Side-chain substitutions in a minibinder against a DUF424 family protein

The surface that the binder covered was a largely hydrophobic stretch of strands, bordered by helices and charged loops, on a DUF424 family protein from Thermofilum sp. The binder had 67 residues, arranged as three helices and a short strand.

Target sequence: MPVARSMQREGAMCYVKVHKVGNDTVVALCDAELLGQEILIGDRLKIRISREFYSGELIPLSSLWEYVEKATVINAFGNAVVEELARRIAAVRHAAVNLGGVLHVQLLLR

Starting binder sequence: MLSESLSLSIYFASQLKKILREYEEKKISGEELKRKLRELAKEVRKRIGEVESFFLGFFFERILIGD

Structure prediction before any mutation:
């Protein structure tokens, strides 16, 4: 799969959904492959990566910065989106939580 | 220096990690988990306004297991 191999290196995709909540703009980001999946934390706690919260537009990973620029709150689920955020926001490395092997971060930008 | 909002994000992450660890180690019940997450959400709301769903909506839909 030559095209798939190339996209994995440079064309990783994520979902972005914008929620307007009061005076806040919450930007929900999710690795494309995680949408709707369940993650087991420990042996009893299951979480679902909710379509209602994360299912928005499918975009290239690098494009998330256009949304972050306008956000007051980021809610990101997935190793790819969290690692991309960490490239420019050092606090991500301290604020990220590992949930069943998947990184999740919530950032208050304003 | 980190902004106050980013420092707060780190603080909330540490509190969330602690609460989840207590639940995973069976030190608190599912009802206690809900209570502690609601209290954390109130602290977030006090500091950043009406973003209660920032913590509770996501976790209430997905953290309640066994019910």
């Amino acid at each position: 799969m030559p095209v798939a191999r190339s996209m994995q290196r440079e064309g990783a995709m994520c979902y972005v959904k914008v929620h307007k909540v009061g005076n806040d703009t919450v930007v929900a980001l999710c690795d494309a492959e995680l949408l709707g999946q369940e993650i087991l934390i420990g042996d009893r706690l299951k979480i679902r990566i909710s379509r209602e919260f994360y299912s928005g537009e499918l975009i290239p990973l690098s494009s998330l910065w256009e949304y972050v620029e306008k956000a007051t709150v980021i809610n990101a689920f997935g190793n790819a989106v969290v690692e991309e955020l960490a490239r420019r926001i050092a606090a991500v490395r301290h604020a990220a939580v590992n949930l069943g092997g998947v990184l999740h971060v919530q950032l208050l930008l304003r | 220096m980190l902004s106050e909002s980013l420092s707060l994000s780190i603080y909330f992450a540490s509190q969330l990690k602690k609460i989840l660890r207590e639940y995973e180690e069976k030190k608190i019940s599912g009802e206690e988990l809900k209570r502690k997450l609601r209290e954390l959400a109130k602290e977030v709301r006090k500091r950043i306004g009406e973003v209660e769903s920032f913590f509770l909506g996501f976790f209430f839909e997905r953290i309640l297991i066994g019910d």

All structures and binding effects described here were inferred by computation, not measured. Each candidate carried one or two binder substitutions and was compared with the incumbent, the best design up to that point.

The first candidate changed glycine 66 to isoleucine, and predicted affinity improved over the starting design. Gly66, just beyond the binder's strand, had made no steady contact. Ile66 lay against the target's Arg44, Leu45 and Lys46 and formed a backbone hydrogen bond with Arg44, while the binder's Leu64 gained one with Lys46. Isoleucine favors an extended backbone, so it plausibly helped the two strands pair. The substitution was carried forward.

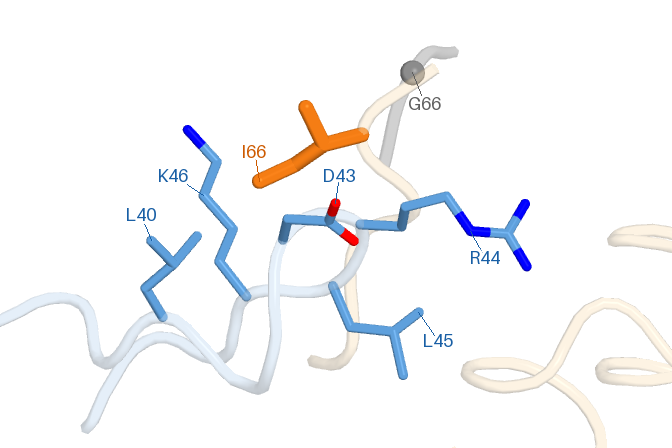
Glycine 66 to isoleucine near the target's Arg44, Leu45 and Lys46, with the old binder laid onto the new pose, the old residue gray, the new one orange and target residues blue. Dashes in these pictures mark polar contacts in a single prediction; the text goes by what most predictions agree on, which may be fewer bonds.

Phenylalanine 58 to asparagine came next, and was predicted to bind far more tightly than the incumbent. In a binder loop, Phe58 had touched the target's Phe53 and Tyr54, whereas Asn58 reached only Phe53. Elsewhere, the binder's Phe55 gained contact with the target's Leu107, and hydrogen bonds formed to the target's Arg48 and Arg110. Removing a bulky ring may have let the neighboring segments settle. This candidate became the incumbent.

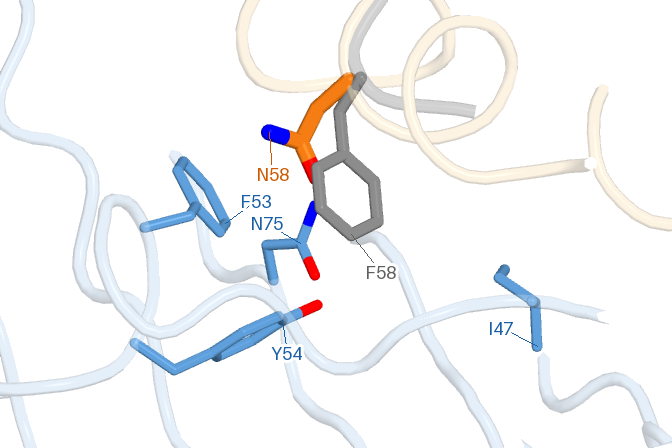
Phenylalanine 58 to asparagine beside the target's Ile47, Phe53, Tyr54 and Asn75.

With phenylalanine 55 to aspartate, modelled binding fell far short of the incumbent's. From the binder's third helix, Phe55 had rested on the target's Val73, Gln106 and Leu107. Asp55 held no steady contact, and the binder's hydrogen bonds to the target's Arg110 were lost too. A small charged group is costly to bury and probably could not replace the ring on this mostly nonpolar patch. The incumbent stayed.

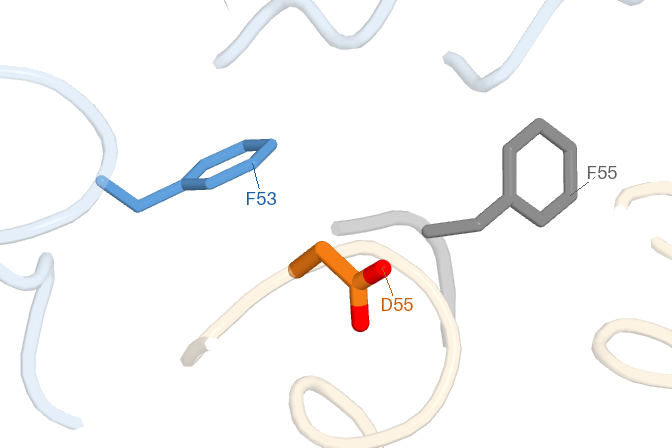
Phenylalanine 55 to aspartate near the target's Phe53, with the old binder laid onto the new pose.

The phenylalanine 55 to histidine candidate was expected to bind much less strongly and was set aside. His55 left the target's Val73, Gln106 and Leu107 for Glu52 and Phe53, and the binder's Phe54 lost the target's His19. Histidine is aromatic but smaller and more polar, which suggested that the site needed a large hydrophobic surface and that a ring alone was insufficient.

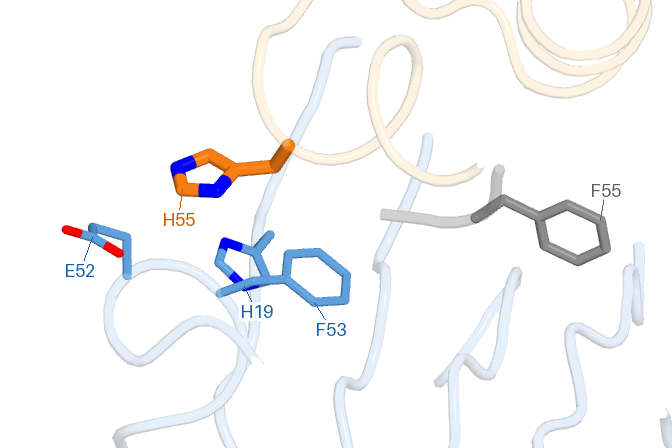
Phenylalanine 55 to histidine near the target's His19, Glu52 and Phe53, with the old binder laid onto the new pose.

For isoleucine 66 to asparagine, computed binding worsened greatly. Asn66 kept neither the packing against the target's Arg44, Leu45 and Lys46 nor the backbone bond to Arg44. Like glycine, asparagine offers little hydrophobic surface and is less inclined to form a strand, so the backbone pairing seemed to depend on the side chain. Ile66 was retained.

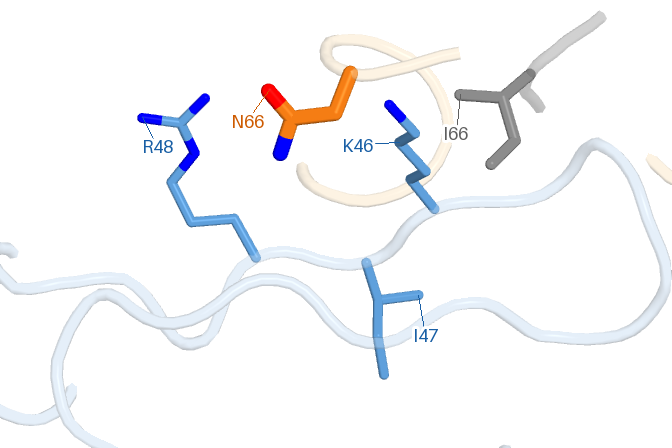
Isoleucine 66 to asparagine near the target's Lys46, Ile47 and Arg48, with the old binder laid onto the new pose.

Arginine 62 to asparagine and leucine 64 to glutamate were made together, and predicted affinity rose above the incumbent's. In the loop before the binder's strand, Asn62 kept the backbone pairing with the target's Arg48 and packed against it, giving up the arginine's contacts with Ile47 and Ser50. Glu64 preserved the leucine's backbone bond and packing with the target's Lys46 and added a salt bridge to it, despite lying near the target's Glu38. Less positive charge may have suited this basic edge, though the comparison could not divide the credit. Both substitutions were carried forward.

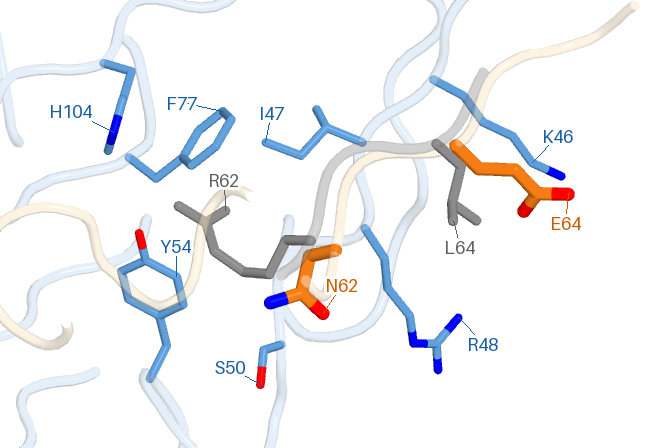
Arginine 62 to asparagine and leucine 64 to glutamate beside the target's Lys46, Ile47, Arg48 and Ser50.

Serine 5 to leucine, paired with leucine 33 to phenylalanine, gave a binder predicted to be looser and was not kept. In the first helix, Leu5 touched the target's Leu108 and Arg110 but lacked the serine's hydrogen bond to the Arg110 backbone. In the second, Phe33 met the target's Leu45 as leucine had, while the binder's Tyr23 lost contacts with the target's Arg44. The larger ring may have disturbed that region, but neither substitution was isolated.

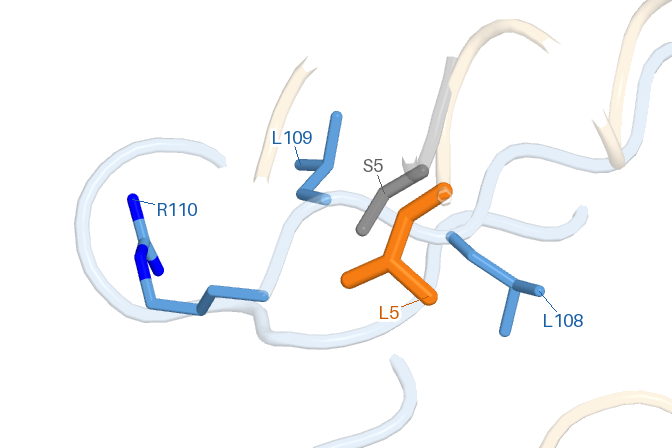
Serine 5 to leucine beside the target's Leu108, Leu109 and Arg110.

The lysine 17 to methionine candidate roughly matched the incumbent in modelled binding and did not replace it. Lys17, in the first helix, had hydrogen-bonded to the backbone of the target's His94 and Ala96 and leaned on Val97. Met17 kept only the Val97 contact. The bonds seemed to add little overall, perhaps because water competes for such partners.

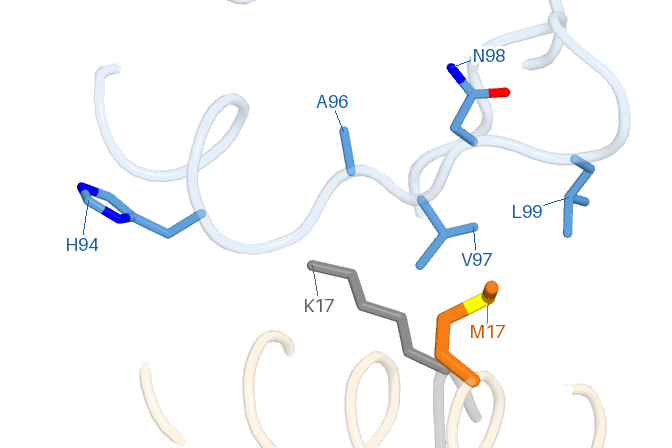
Lysine 17 to methionine beside the target's His94, Ala96 and Val97.

The glutamate 64 to valine candidate was predicted to bind less strongly than the incumbent. Val64 maintained the backbone bond and packing with the target's Lys46 but could not form the salt bridge. Leucine had lacked it too, so the charge pair appeared to be worth more than hydrophobic bulk, even with the target's Glu38 nearby. Glu64 stayed.

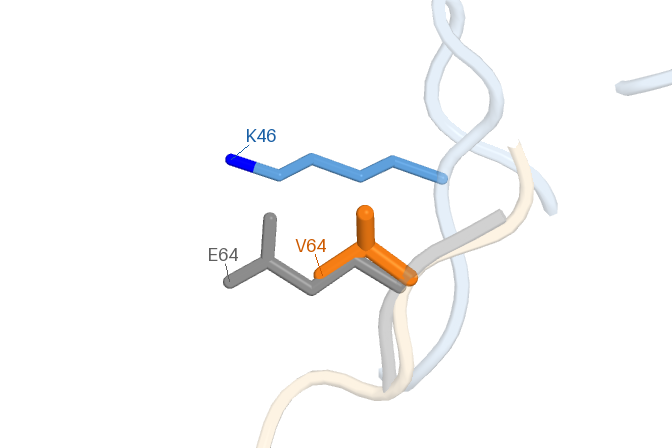
Glutamate 64 to valine beside the target's Lys46.

With leucine 6 to arginine, predicted binding held about level, and the incumbent remained. Arg6, in the first helix, kept the leucine's contact with the target's Ala91 and also reached Leu109. Arginine's long hydrocarbon stem could plausibly stand in for leucine while its charge faced solvent.

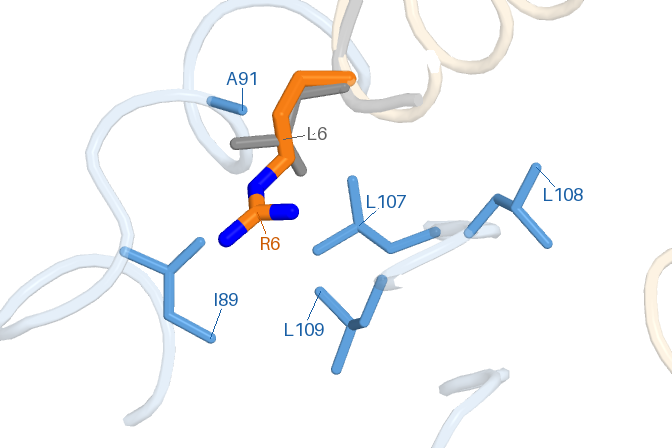
Leucine 6 to arginine beside the target's Ala91, Leu107, Leu108 and Leu109.

Lysine 26 to leucine together with asparagine 62 to methionine lowered predicted affinity, and both were dropped. Leu26, in a binder loop, touched the target's Arg44 as lysine had. Met62 kept the backbone bond to the target's Arg48 and spread across Ile47 through Ser50, Tyr54 and Phe77. Meanwhile the binder's Phe55 lost its backbone bond to the target's Asn75, and the binder's Leu33 lost the target's Leu45. The added packing may have come at the expense of fit elsewhere.

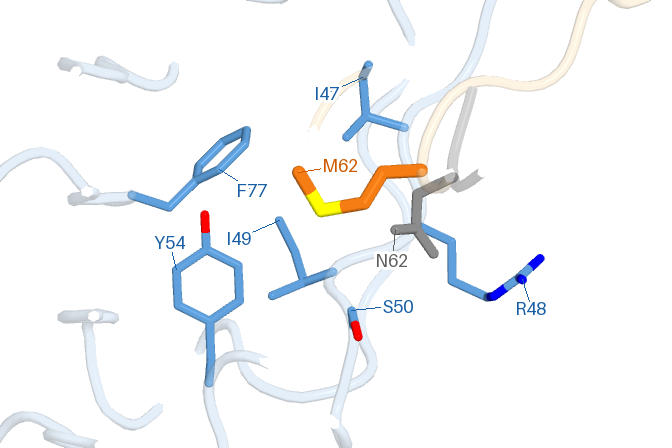
Asparagine 62 to methionine among the target's Ile47, Arg48, Ile49, Ser50, Tyr54 and Phe77.

Serine 5 to tryptophan was computed to be about indistinguishable from the incumbent and was not adopted. Like leucine earlier, Trp5 contacted the target's Leu108 and Arg110 without the serine's hydrogen bond. Either its larger surface compensated or the bond mattered little, so the earlier pair's decline could not simply be blamed on losing that bond.

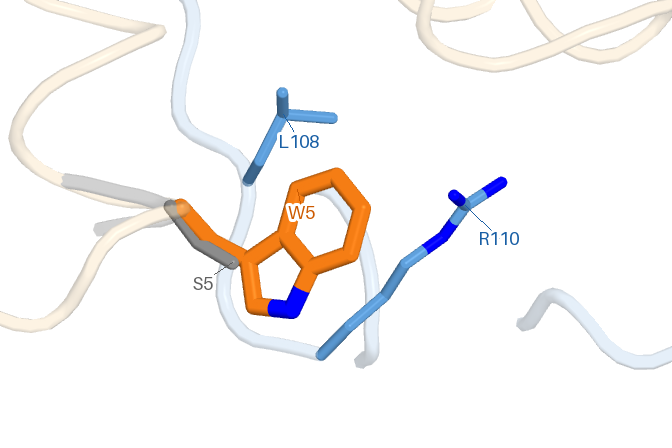
Serine 5 to tryptophan beside the target's Leu108 and Arg110.

Combining lysine 26 to glycine with phenylalanine 54 to arginine gave modelled binding on a par with the incumbent, which stayed. Gly26 only grazed the target's Arg44, where lysine had packed. Arg54, in the third helix, covered the same target residues as the ring had: His19, Val21, Val26 and Phe53. Its long stem and flat tip may have mimicked phenylalanine, although offsetting effects within the pair remained possible.

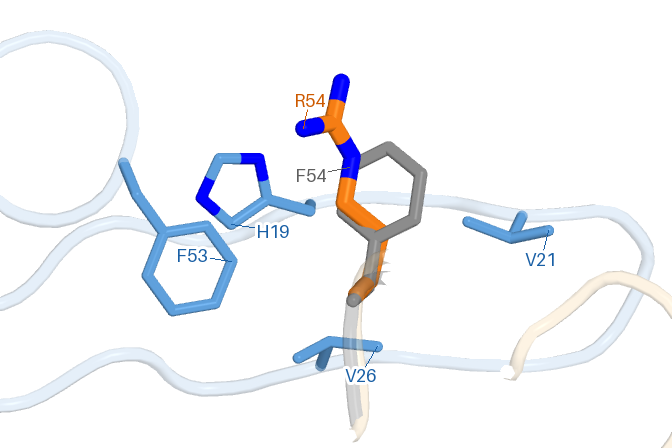
Phenylalanine 54 to arginine against the target's His19, Val21, Val26 and Phe53.

The lysine 26 to tryptophan candidate was expected to bind about as strongly as the incumbent and was not kept. Trp26 lay against the target's Arg44 just as lysine had. With glycine also tolerated, this loop position seemed undemanding, which pointed tentatively to Met62 as the trouble in the earlier pair with Leu26.

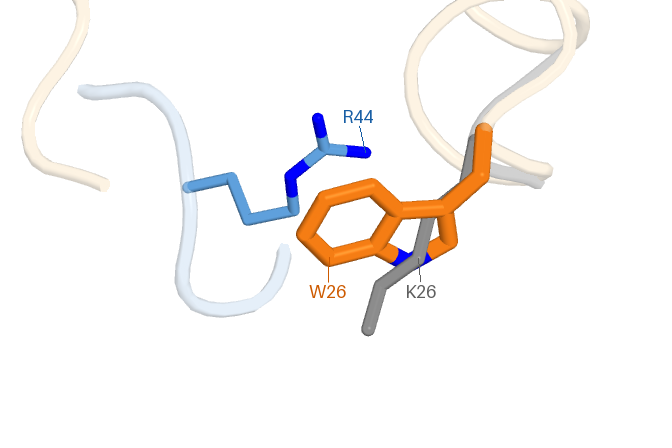
Lysine 26 to tryptophan beside the target's Arg44.

For isoleucine 10 to arginine with glycine 57 to valine, expected binding was little changed, and neither was adopted. In the first helix, Arg10 kept the isoleucine's contact with the target's His94 but lost Ala95. In the loop after the third helix, Val57 packed against the target's Phe53, which glycine had only brushed. A small loss and a small gain may have cancelled.

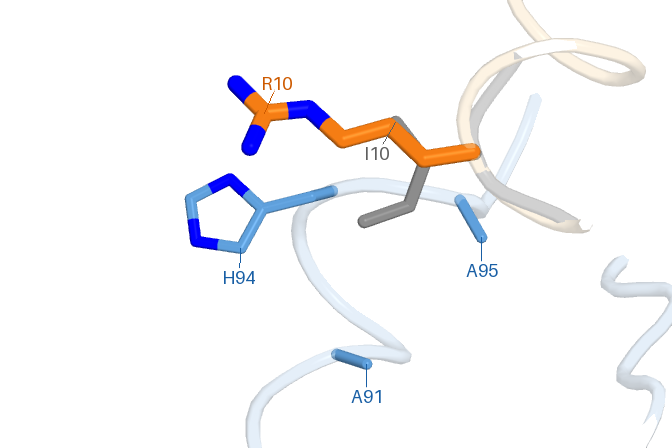
Isoleucine 10 to arginine beside the target's Ala91, His94 and Ala95.

Isoleucine 63 to glutamate reduced predicted affinity, so the incumbent stood. Ile63, in the binder's strand, had rested on the target's Leu45. Glu63 made only glancing contact with Leu45, Lys46 and Ile47, and the binder's Ile66 also lost Leu45. Adjacent strand side chains point in opposite directions, which probably explains why glutamate suited position 64, beside a lysine, but not position 63, facing a leucine.

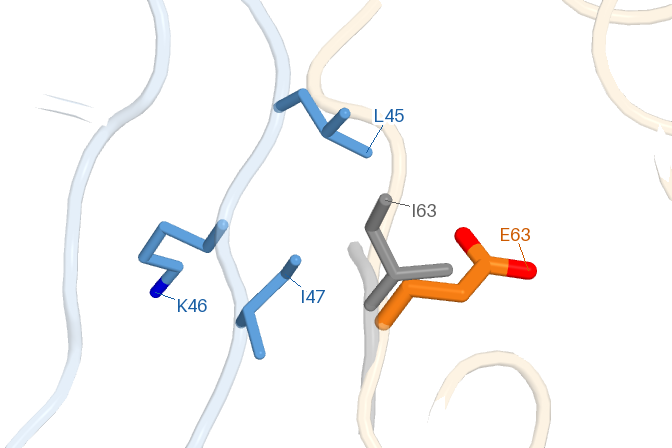
Isoleucine 63 to glutamate beside the target's Leu45, Lys46 and Ile47.

Tyrosine 23 to glutamine with phenylalanine 55 to leucine was predicted to be far looser and was rejected. Tyr23, in the first helix, had hydrogen-bonded with the target's Arg44 and packed on Arg44 and Leu45, whereas Gln23 merely skimmed that region. Leu55 kept the target's Val73 but lost Gln106, Leu107, Leu108 and the backbone bond to Asn75. Both sites were weakened structurally, so neither could take the blame alone, though the result fitted the earlier changes at position 55.

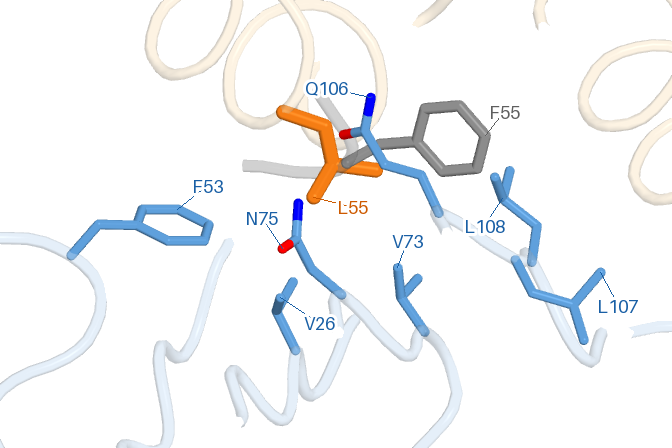
Phenylalanine 55 to leucine near the target's Val73, Asn75, Gln106, Leu107 and Leu108.

The best design overall carried phenylalanine 58 to asparagine, arginine 62 to asparagine, leucine 64 to glutamate and glycine 66 to isoleucine. It was predicted to bind far better than the starting design, and its interface was modelled with confidence.

Final binder sequence: MLSESLSLSIYFASQLKKILREYEEKKISGEELKRKLRELAKEVRKRIGEVESFFLGNFFENIEIID

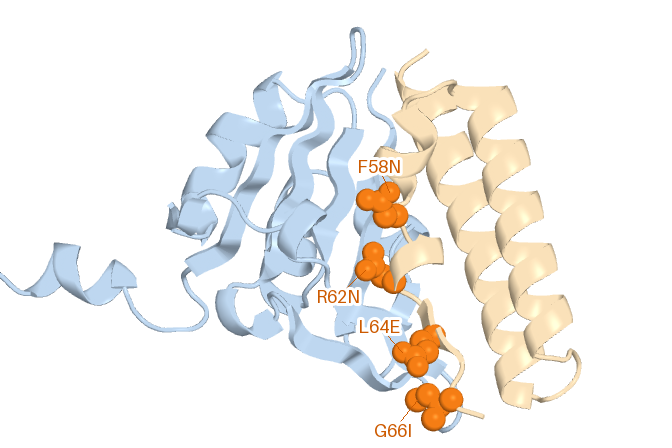
The whole final complex, with the target pale blue, the binder pale orange and the side chains that differ from the start shown as orange spheres.

The predictions favored a binder with two main anchors. One was a large hydrophobic ring at binder position 55, seated on the target's Val73 and Gln106 through Leu108. The other was a strand paired with the target's Arg44 through Arg48, with hydrophobic side chains at binder positions 63 and 66 against the target's Leu45, and glutamate at 64 meeting the target's Lys46. Asparagine was favored over phenylalanine at binder position 58. Asn62 and Tyr23 also looked worth keeping in the binder, though they were changed only in pairs.

Binder positions 5, 6, 17 and 26 accepted quite different side chains with little predicted effect, as did 10, 54 and 57 in paired substitutions. The predictions argued against small or polar residues at 55 and 66, a carboxylate at 63 and loss of the negative charge at 64. Nor did they favor bulk for its own sake, since larger side chains at 58 and 62 touched more of the target yet belonged to designs expected to bind less well.